Q: The target is an archaeal K Homology domain-containing protein: MFTGDDSLYFDTVRVPKDRISIVIGKDGSTKKRIEENGEVKLTIDSNEGEVSIDQMGDAIKSNTAKSVVQAIGRGFNPDKAMLLFEDGMQLVIISLREFAKPGSSRIAQIKARVIGTGGKTRTIIEELTGSFISVYGDTVSIIGDYLAVTYAEEAINMIINGKKHRTVYEFLERKARELRFRRIEESFG

The starting minibinder is: MTALERLMLFFPSIRPRGNDVPDTERLARARELLELLAPYMSEEDRREREEAIEEAEAEAAEEAQ

The two are predicted to dock like this:
């Protein structure tokens, strides 16, 4: 390697087999975008559903590339996953297996409540927090800045714990209002 | 801060994300979101958001002159 530093990043990410083609993209375009932005080399094993990530440049960008691959694996389209390369953006993955058995009606119920009729609930959470949410398999995943993911995760936990949607939305509106007030004060200082 | 920039504090989803969406579409989206959110907010919060939309619409109309 160019650095001579033996701390170079290497990792492997499990990706559902039906998401592998999305990680690659048309003519390998998504793979190339991830490799360029993350300064990594991706090696994709479609049979095992594995993506290996080798650092070729900056270590922080390599770790972000891992998050991008994970996000695509959890149902985000590549354009949303690429937001993780922007400063301050992060990925949070909530495993529903912590709350119910895989494939159970309870997991299906949680997923349905997070999405809501016509996607309404997901849209409200995304708007009030400034985040993006993906419901895929046994996970609910969030992309956003620190505060966005913090508030969205809390909202999702409230839904999991059986809170009424009205209670969740009113909580989120208060948090969004507090952030707006803080940002207005900071623009004067 | 422009009226449109202030509006984006109320509706983060209308911020630019590298696409070239006209301001008229951003304003229309903000009104859609206001209607979606209105049942779940106080009358004061709803009014604040509506005023932010009206100010941004007025600003856009003046710039079109």
């Amino acid at each position: 390697m160019f650095t001579g530093d033996d701390s170079l990043y290497f990792d492997t990410v499990r990706v559902p087999k039906d998401r592998i083609s999305i990680v690659i993209g048309k003519d390998g375009s998504t793979k190339k975008r991830i490799e360029e932005n993350g300064e990594v080399k991706l090696t994709i094993d479609s049979n095992e559903g594995e993506v290996s990530i080798d650092q070729m440049g900056d270590a922080i960008k390599s770790n972000t590339a891992k998050s991008v691959v994970q996000a695509i694996g959890r149902g985000f389209n590549p354009d949303k996953a690429m937001l993780l390369f922007e400063d301050g953006m992060q990925l949070v993955i909530i495993s529903l297996r912590e709350f119910a058995k895989p494939g159970s009606s309870r997991i299906a119920q949680i997923k349905a409540r997070v999405i809501g009729t016509g996607g309404k609930t997901r849209t409200i959470i995304e708007e009030l927090t400034g985040s993006f949410i993906s419901v895929y398999g046994d996970t609910v995943s969030i992309i956003g800045d620190y505060l966005a993911v913090t508030y969205a995760e809390e909202a999702i936990n409230m839904i999991i714990n059986g809170k009424k949607h009205r209670t969740v939305y009113e909580f989120l509106e208060r948090k969004a209002r507090e952030l707006r007030f803080r940002r207005i004060e900071e623009s004067f200082g | 801060m422009t009226a449109l920039e202030r509006l984006m504090l109320f509706f983060p989803s209308i911020r630019p994300r590298g696409n070239d969406v006209p301001d008229t579409e951003r304003l229309a989206r903000a009104r859609e979101l206001l209607e979606l959110l209105a049942p779940y907010m106080s009358e004061e919060d709803r009014r604040e958001r509506e005023e932010a939309i009206e100010e941004a619409e007025a600003e856009a109309a003046e710039e079109a002159q």

A: Every structure and outcome here comes from prediction rather than measurement, so real binding may differ.

Q: What do P12K and Y40E do to the binder?

A: The mutant scores far below the starting design, our first baseline. Binder Pro12, in helix 2, rests on target Glu127 and Gly130, while loop residue Tyr40 hydrogen-bonds to target Lys120 and lies against Ile124, Arg166 and Tyr169. The mutant cannot be placed reliably on the target. Flexible, charged side chains may suit these spots poorly, but neither replacement can be blamed alone.

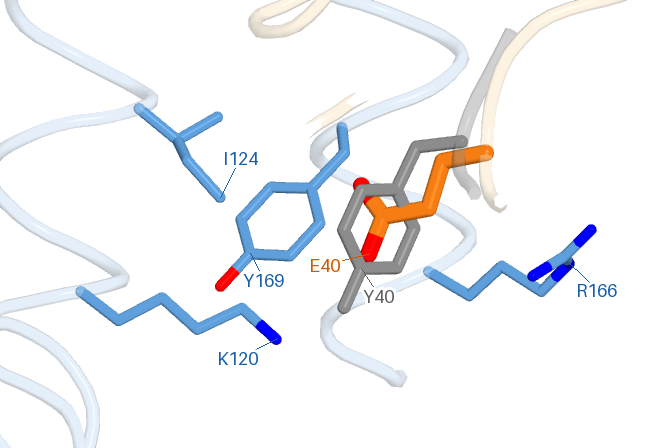
Y40E overlaid on the baseline pose, with the old side chain gray, the new one orange, and target Lys120, Ile124, Arg166 and Tyr169 blue. These views use one predicted model apiece and draw its polar contacts as dashes; the text goes by what most predictions agree on, which may be fewer bonds.

Q: What about L33I?

A: It scores about level with the baseline and is not kept. Both isomers touch target Glu127 from helix 3, and new contacts elsewhere, including binder Leu9 with target Ile184, bring no clear benefit.

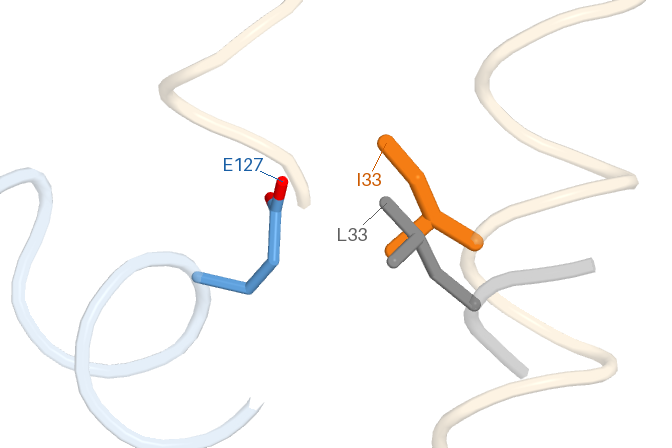
L33I beside target Glu127.

Q: And R15M with E44L?

A: Together they score far below the baseline. Binder Arg15 in helix 2 has no lasting target contact, and Glu44 in helix 4 only grazes target Arg177. Those contacts don't explain why the mutant's placement becomes uncertain.

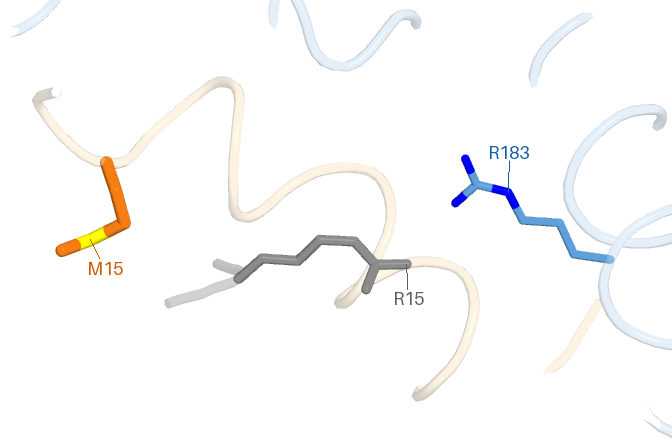
R15M overlaid on the baseline pose, near target Arg183.

Q: How does F10Y fare?

A: It scores above the baseline and is carried forward. Either ring, on helix 1, lies against target Arg180, and binder Arg17 now meets target Phe132. Tyrosine keeps the aromatic face and adds a hydroxyl that may suit the polar surroundings, though no new hydrogen bond appears.

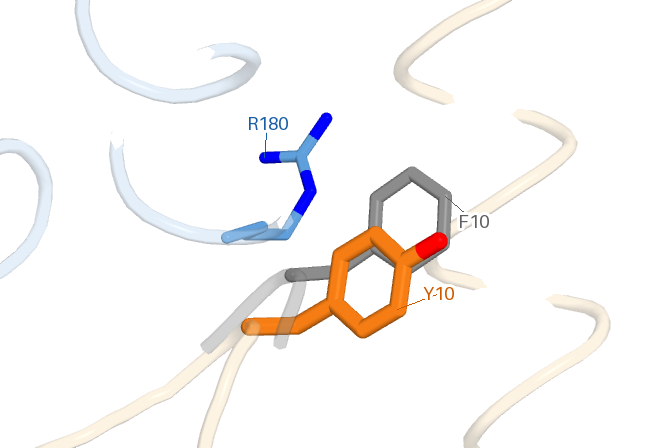
F10Y beside target Arg180.

Q: What happens with R49Y?

A: This mutant falls below the baseline. Binder Arg49 in helix 4 sits near the similarly charged target Arg180, whereas tyrosine leans on that residue and hydrogen-bonds to it. That looks attractive locally, but binder Ser13 loses its backbone hydrogen bond to target Glu127, and binder Arg17 leaves target Phe132. Accommodating the ring may shift the binder.

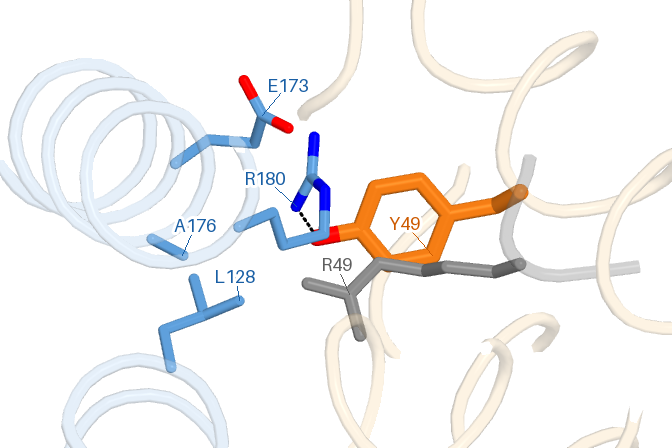
R49Y among target Leu128, Glu173, Ala176 and Arg180.

Q: And L4M?

A: The score is essentially unchanged, so the baseline stays. Neither side chain at this helix 1 position keeps in contact with the target.

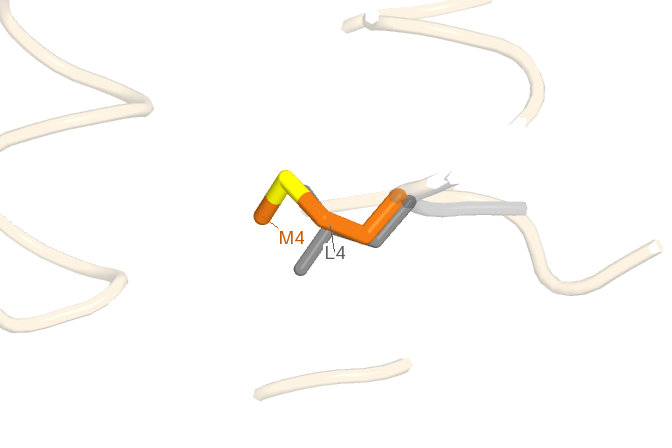
L4M, with no target residue close enough to draw.

Q: What of Y40L with E48D?

A: The pair scores below the baseline. In the binder's loop, leucine still reaches target Ile124 and Tyr169 but gives up tyrosine's contacts with Lys120 and Arg166. In helix 4, the shorter Asp48 loses the salt bridge to target Arg177. Binder Pro12, Pro39 and Met41 also lose contacts. Reduced reach could matter at either position.

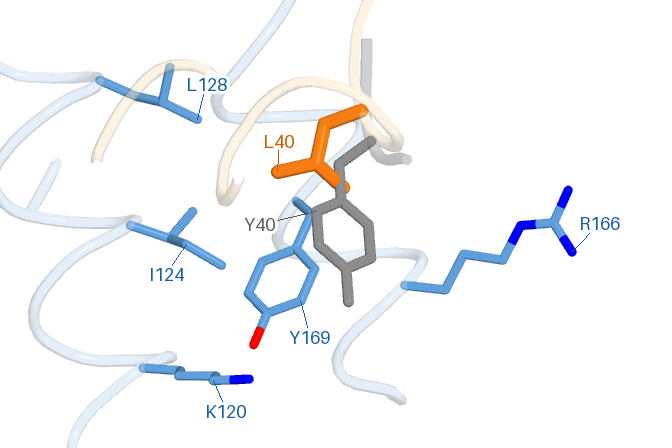
Y40L among target Lys120, Ile124, Arg166 and Tyr169.

Q: Where does F11L land?

A: Below the baseline. Phe11, in a binder loop, only brushes target Glu127, yet the leucine mutant has no dependable placement. Perhaps the ring supports the binder's own shape.

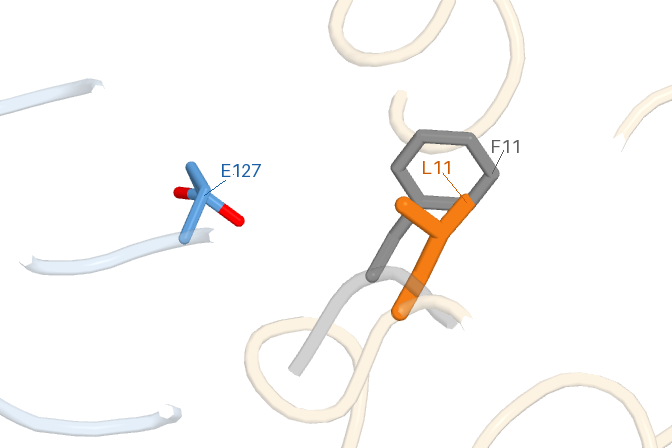
F11L near target Glu127.

Q: How about D45E and R49F?

A: They score far below the baseline. In helix 4, binder Asp45 forms salt bridges with target Arg177 and Arg180, although it lies near the negative target Glu173, and binder Arg49 lies near target Arg180. The mutant's position is too uncertain to assign new contacts. Added bulk may crowd this face, but the two effects can't be separated.

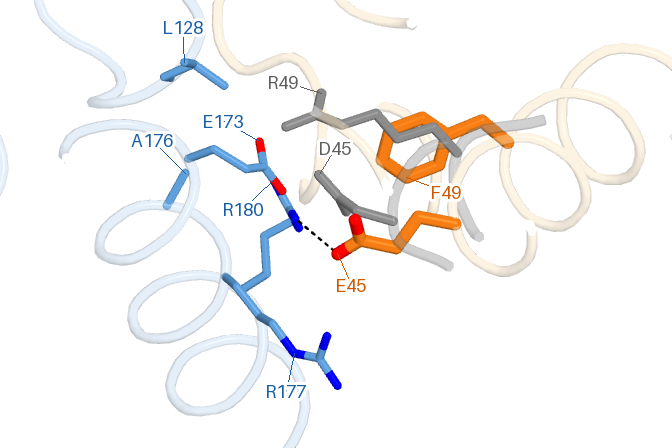
D45E and R49F near target Glu173, Arg177 and Arg180.

Q: What do M8Y, I14L and P16Y do together?

A: This mutant scores above the baseline, and all three replacements are kept. In helix 2, binder Pro16 has no stable partner, whereas Tyr16 reaches target Leu83 and Phe132, and binder Arg17 leaves Phe132. Positions 8 in helix 1 and 14 in helix 2 make no persistent contact before or after. Covering the hydrophobic patch is a plausible reason, though P16Y is not tested alone.

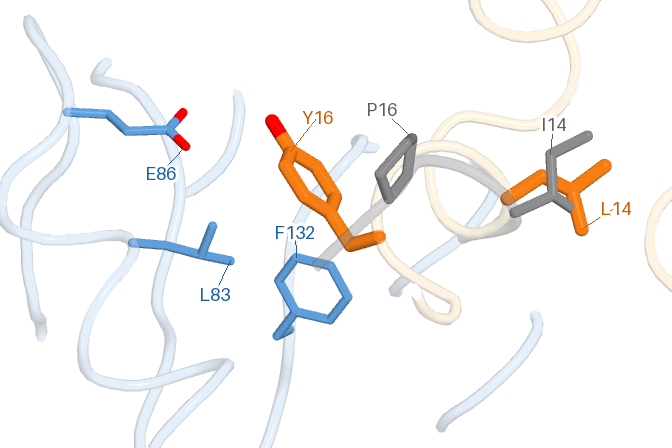
P16Y and I14L near target Leu83, Glu86 and Phe132, with the old binder overlaid on the new pose.

Q: And S13T with A52V?

A: The score rises above the baseline, so both carry forward. In helix 2, Thr13 keeps serine's hydrogen bond to target Glu127 and also nestles against Glu126, Glu127 and Phe132. Its extra methyl may fill a gap. Position 52 in helix 4 stays off the interface, but valine could still contribute within the binder.

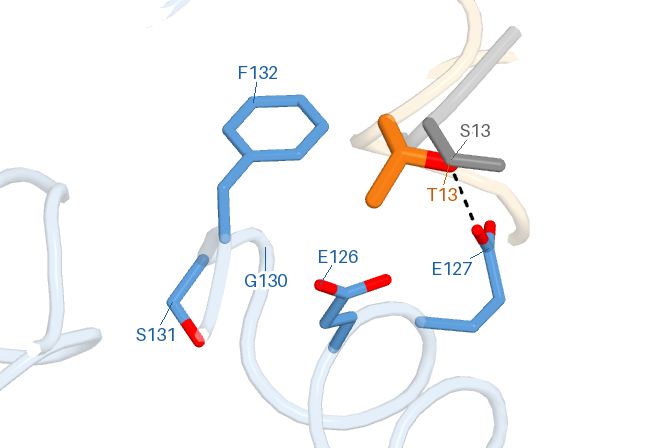
S13T among target Glu126, Glu127 and Phe132.

Q: What does D45S do?

A: It scores above the baseline and takes its place. Binder Asp45 has a salt bridge to target Arg180 but puts a negative charge beside target Glu173. Serine gives up the bridge and hydrogen-bonds to Glu173, while binder Glu44 gains a salt bridge to target Arg177. Relief of the repulsion probably helps.

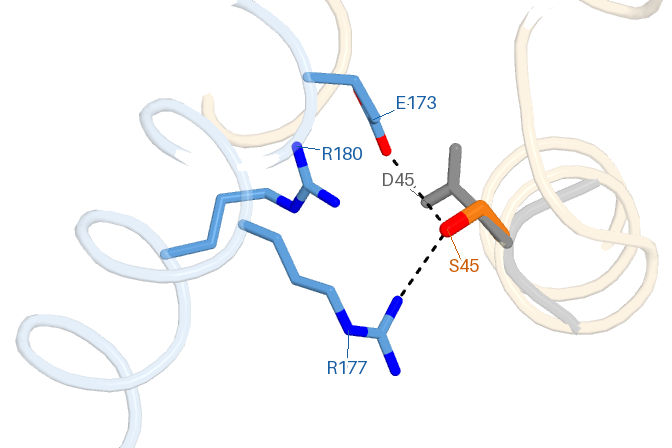
D45S near target Glu173, Arg177 and Arg180.

Q: How do M1T and M41R fare?

A: Far below the baseline. At the binder's tip, Thr1 loses a faint contact with target Ser187. Loop residue Arg41 keeps methionine's contact with target Glu173 and adds a salt bridge, but the bridge from binder Glu44 to target Arg177 disappears. This exchange hardly explains so large a drop.

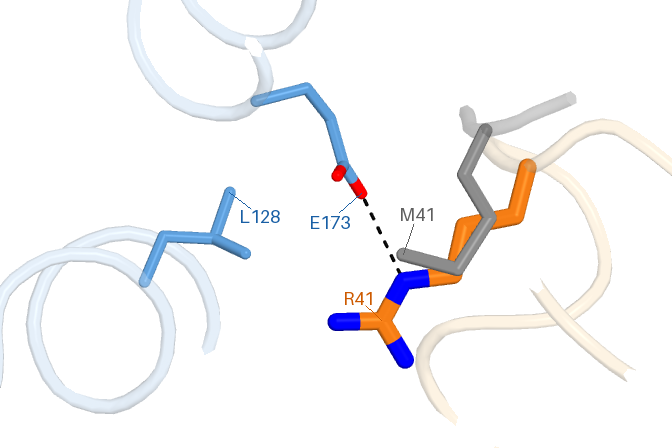
M41R near target Leu128 and Glu173.

Q: What about R49H?

A: It roughly ties with the baseline and is not adopted. Binder Arg49 now pairs with target Glu173 while remaining near target Arg180. Histidine only skims Arg180, which gains a hydrogen bond from binder Ser45. Losing both an attraction and a repulsion may cancel out.

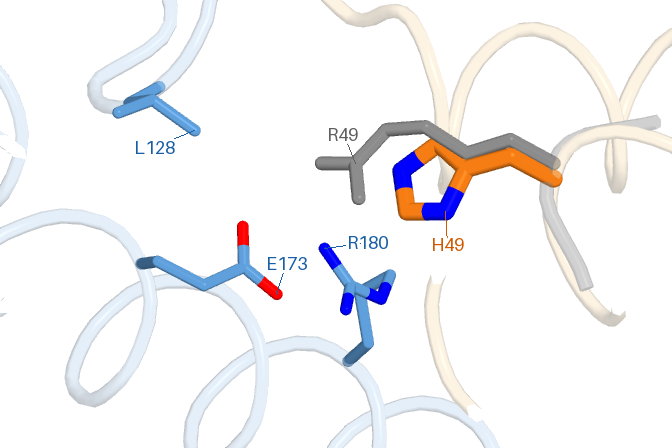
R49H near target Leu128, Glu173 and Arg180.

Q: And Y16F with P39E?

A: The mutant scores on a par with the baseline, which stays. Binder Phe16 covers target Leu83, Met89 and Phe132 as tyrosine does, suggesting the hydroxyl is dispensable. Loop position 39 hydrogen-bonds to target Arg166 through its backbone, which glutamate also supplies.

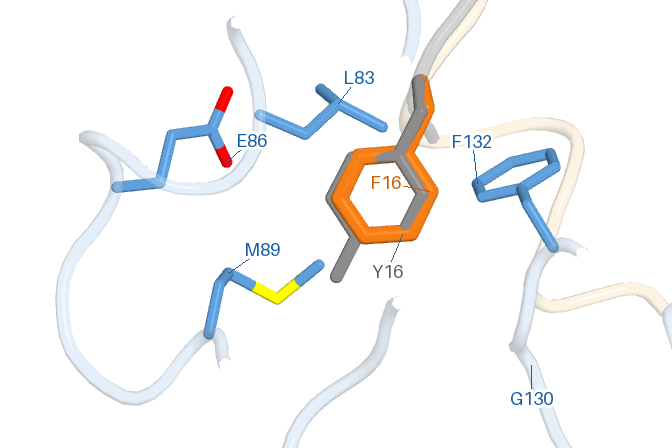
Y16F beside target Leu83, Met89 and Phe132.

Q: What if Y16F comes with S45D?

A: That combination scores below the baseline. Binder Phe16 keeps target Leu83 and Phe132 but loses Met89, and binder Asp45 exchanges the hydrogen bond to target Glu173 for neighboring negative charges. Aspartate is the likelier cause, since the reverse replacement helps on its own.

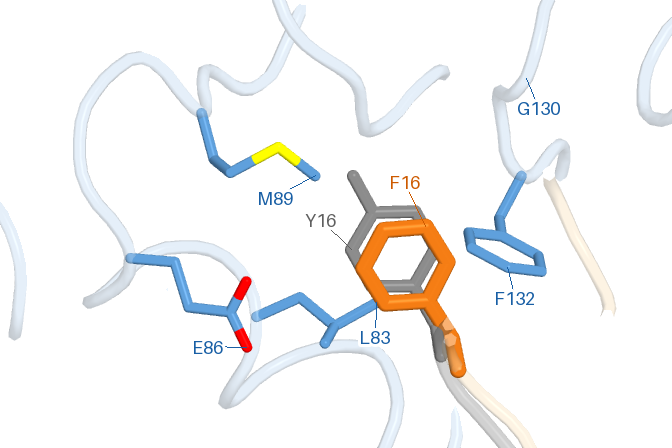
Y16F with target Leu83, Glu86, Met89 and Phe132.

Q: How does R49Y do on the current baseline?

A: It scores below this one too. Tyrosine again contacts and hydrogen-bonds to target Arg180, giving up arginine's bridge to target Glu173. Binder Leu9 and Glu44 lose target Arg183 and Arg177, respectively. Since histidine drops the Glu173 bridge without penalty, the larger ring seems the more probable problem.

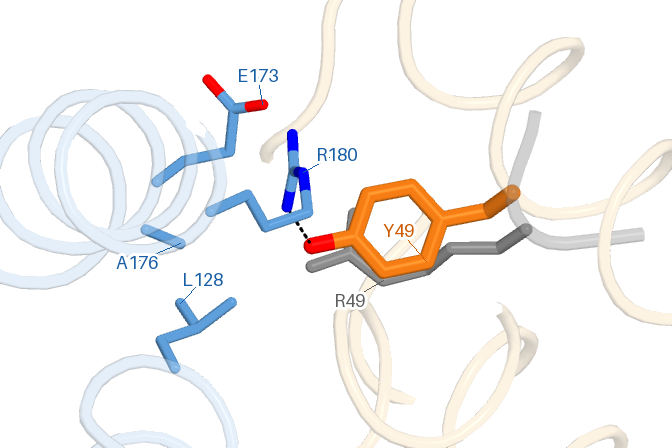
R49Y beside target Leu128, Glu173, Ala176 and Arg180.

Q: And F11L, P12V and E44P?

A: They score far below the baseline, with no trustworthy placement. In the baseline, binder Phe11 and Pro12 rest on target Glu127, Pro12 also meets target Gly130, and binder Glu44 pairs with target Arg177. Proline removes that charge and may distort helix 4. F11L already hurts alone, but each replacement's share is unknown.

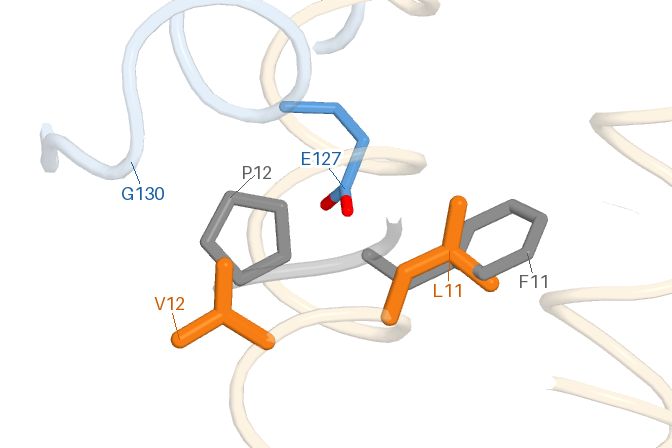
P12V and F11L overlaid on the baseline pose, near target Glu127 and Gly130.

Q: Which design is best overall?

A: The one carrying M8Y, F10Y, S13T, I14L, P16Y, D45S and A52V, which scores far above the start and has a confidently predicted interface: MTALERLYLYFPTLRYRGNDVPDTERLARARELLELLAPYMSEESRREREEVIEEAEAEAAEEAQ

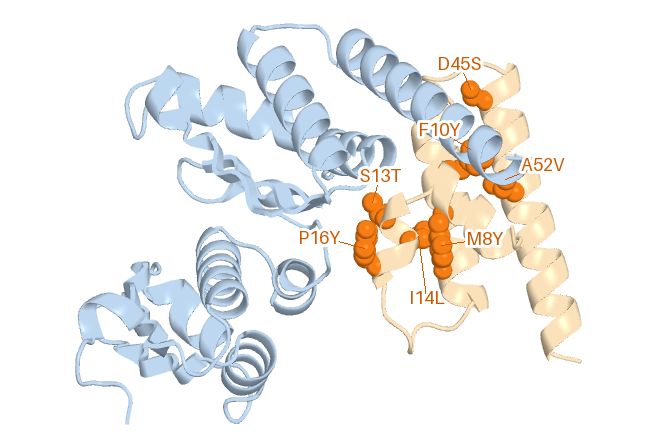
The final complex, with the target pale blue, the binder pale orange and side chains that differ from the start as orange spheres.

Q: What does this target want from a binder?

A: The predictions favor a hydrophobic center, with binder Leu36 and Leu37 around target Ile124, and Tyr40 providing both a ring against that surface and a hydrogen bond to target Lys120. Around target Glu127, they favor binder Phe11, Pro12, a small hydrogen-bonding Thr13, and leucine or isoleucine at 33. Tyrosine at binder position 10 suits target Arg180, and an aromatic ring at 16 suits target Leu83, Met89 and Phe132.

On helix 4, they favor matched charges: binder Glu44 and Glu48 facing target Arg177, and a small, neutral Ser45 beside target Glu173. They disfavor an acid at binder position 45, tyrosine at 49 and leucine at 11. Mutants replacing binder Pro12, Tyr40, Met41 or Glu44 also score lower, though always alongside other replacements. A new hydrogen bond or salt bridge needs weighing against what the rest of the interface loses.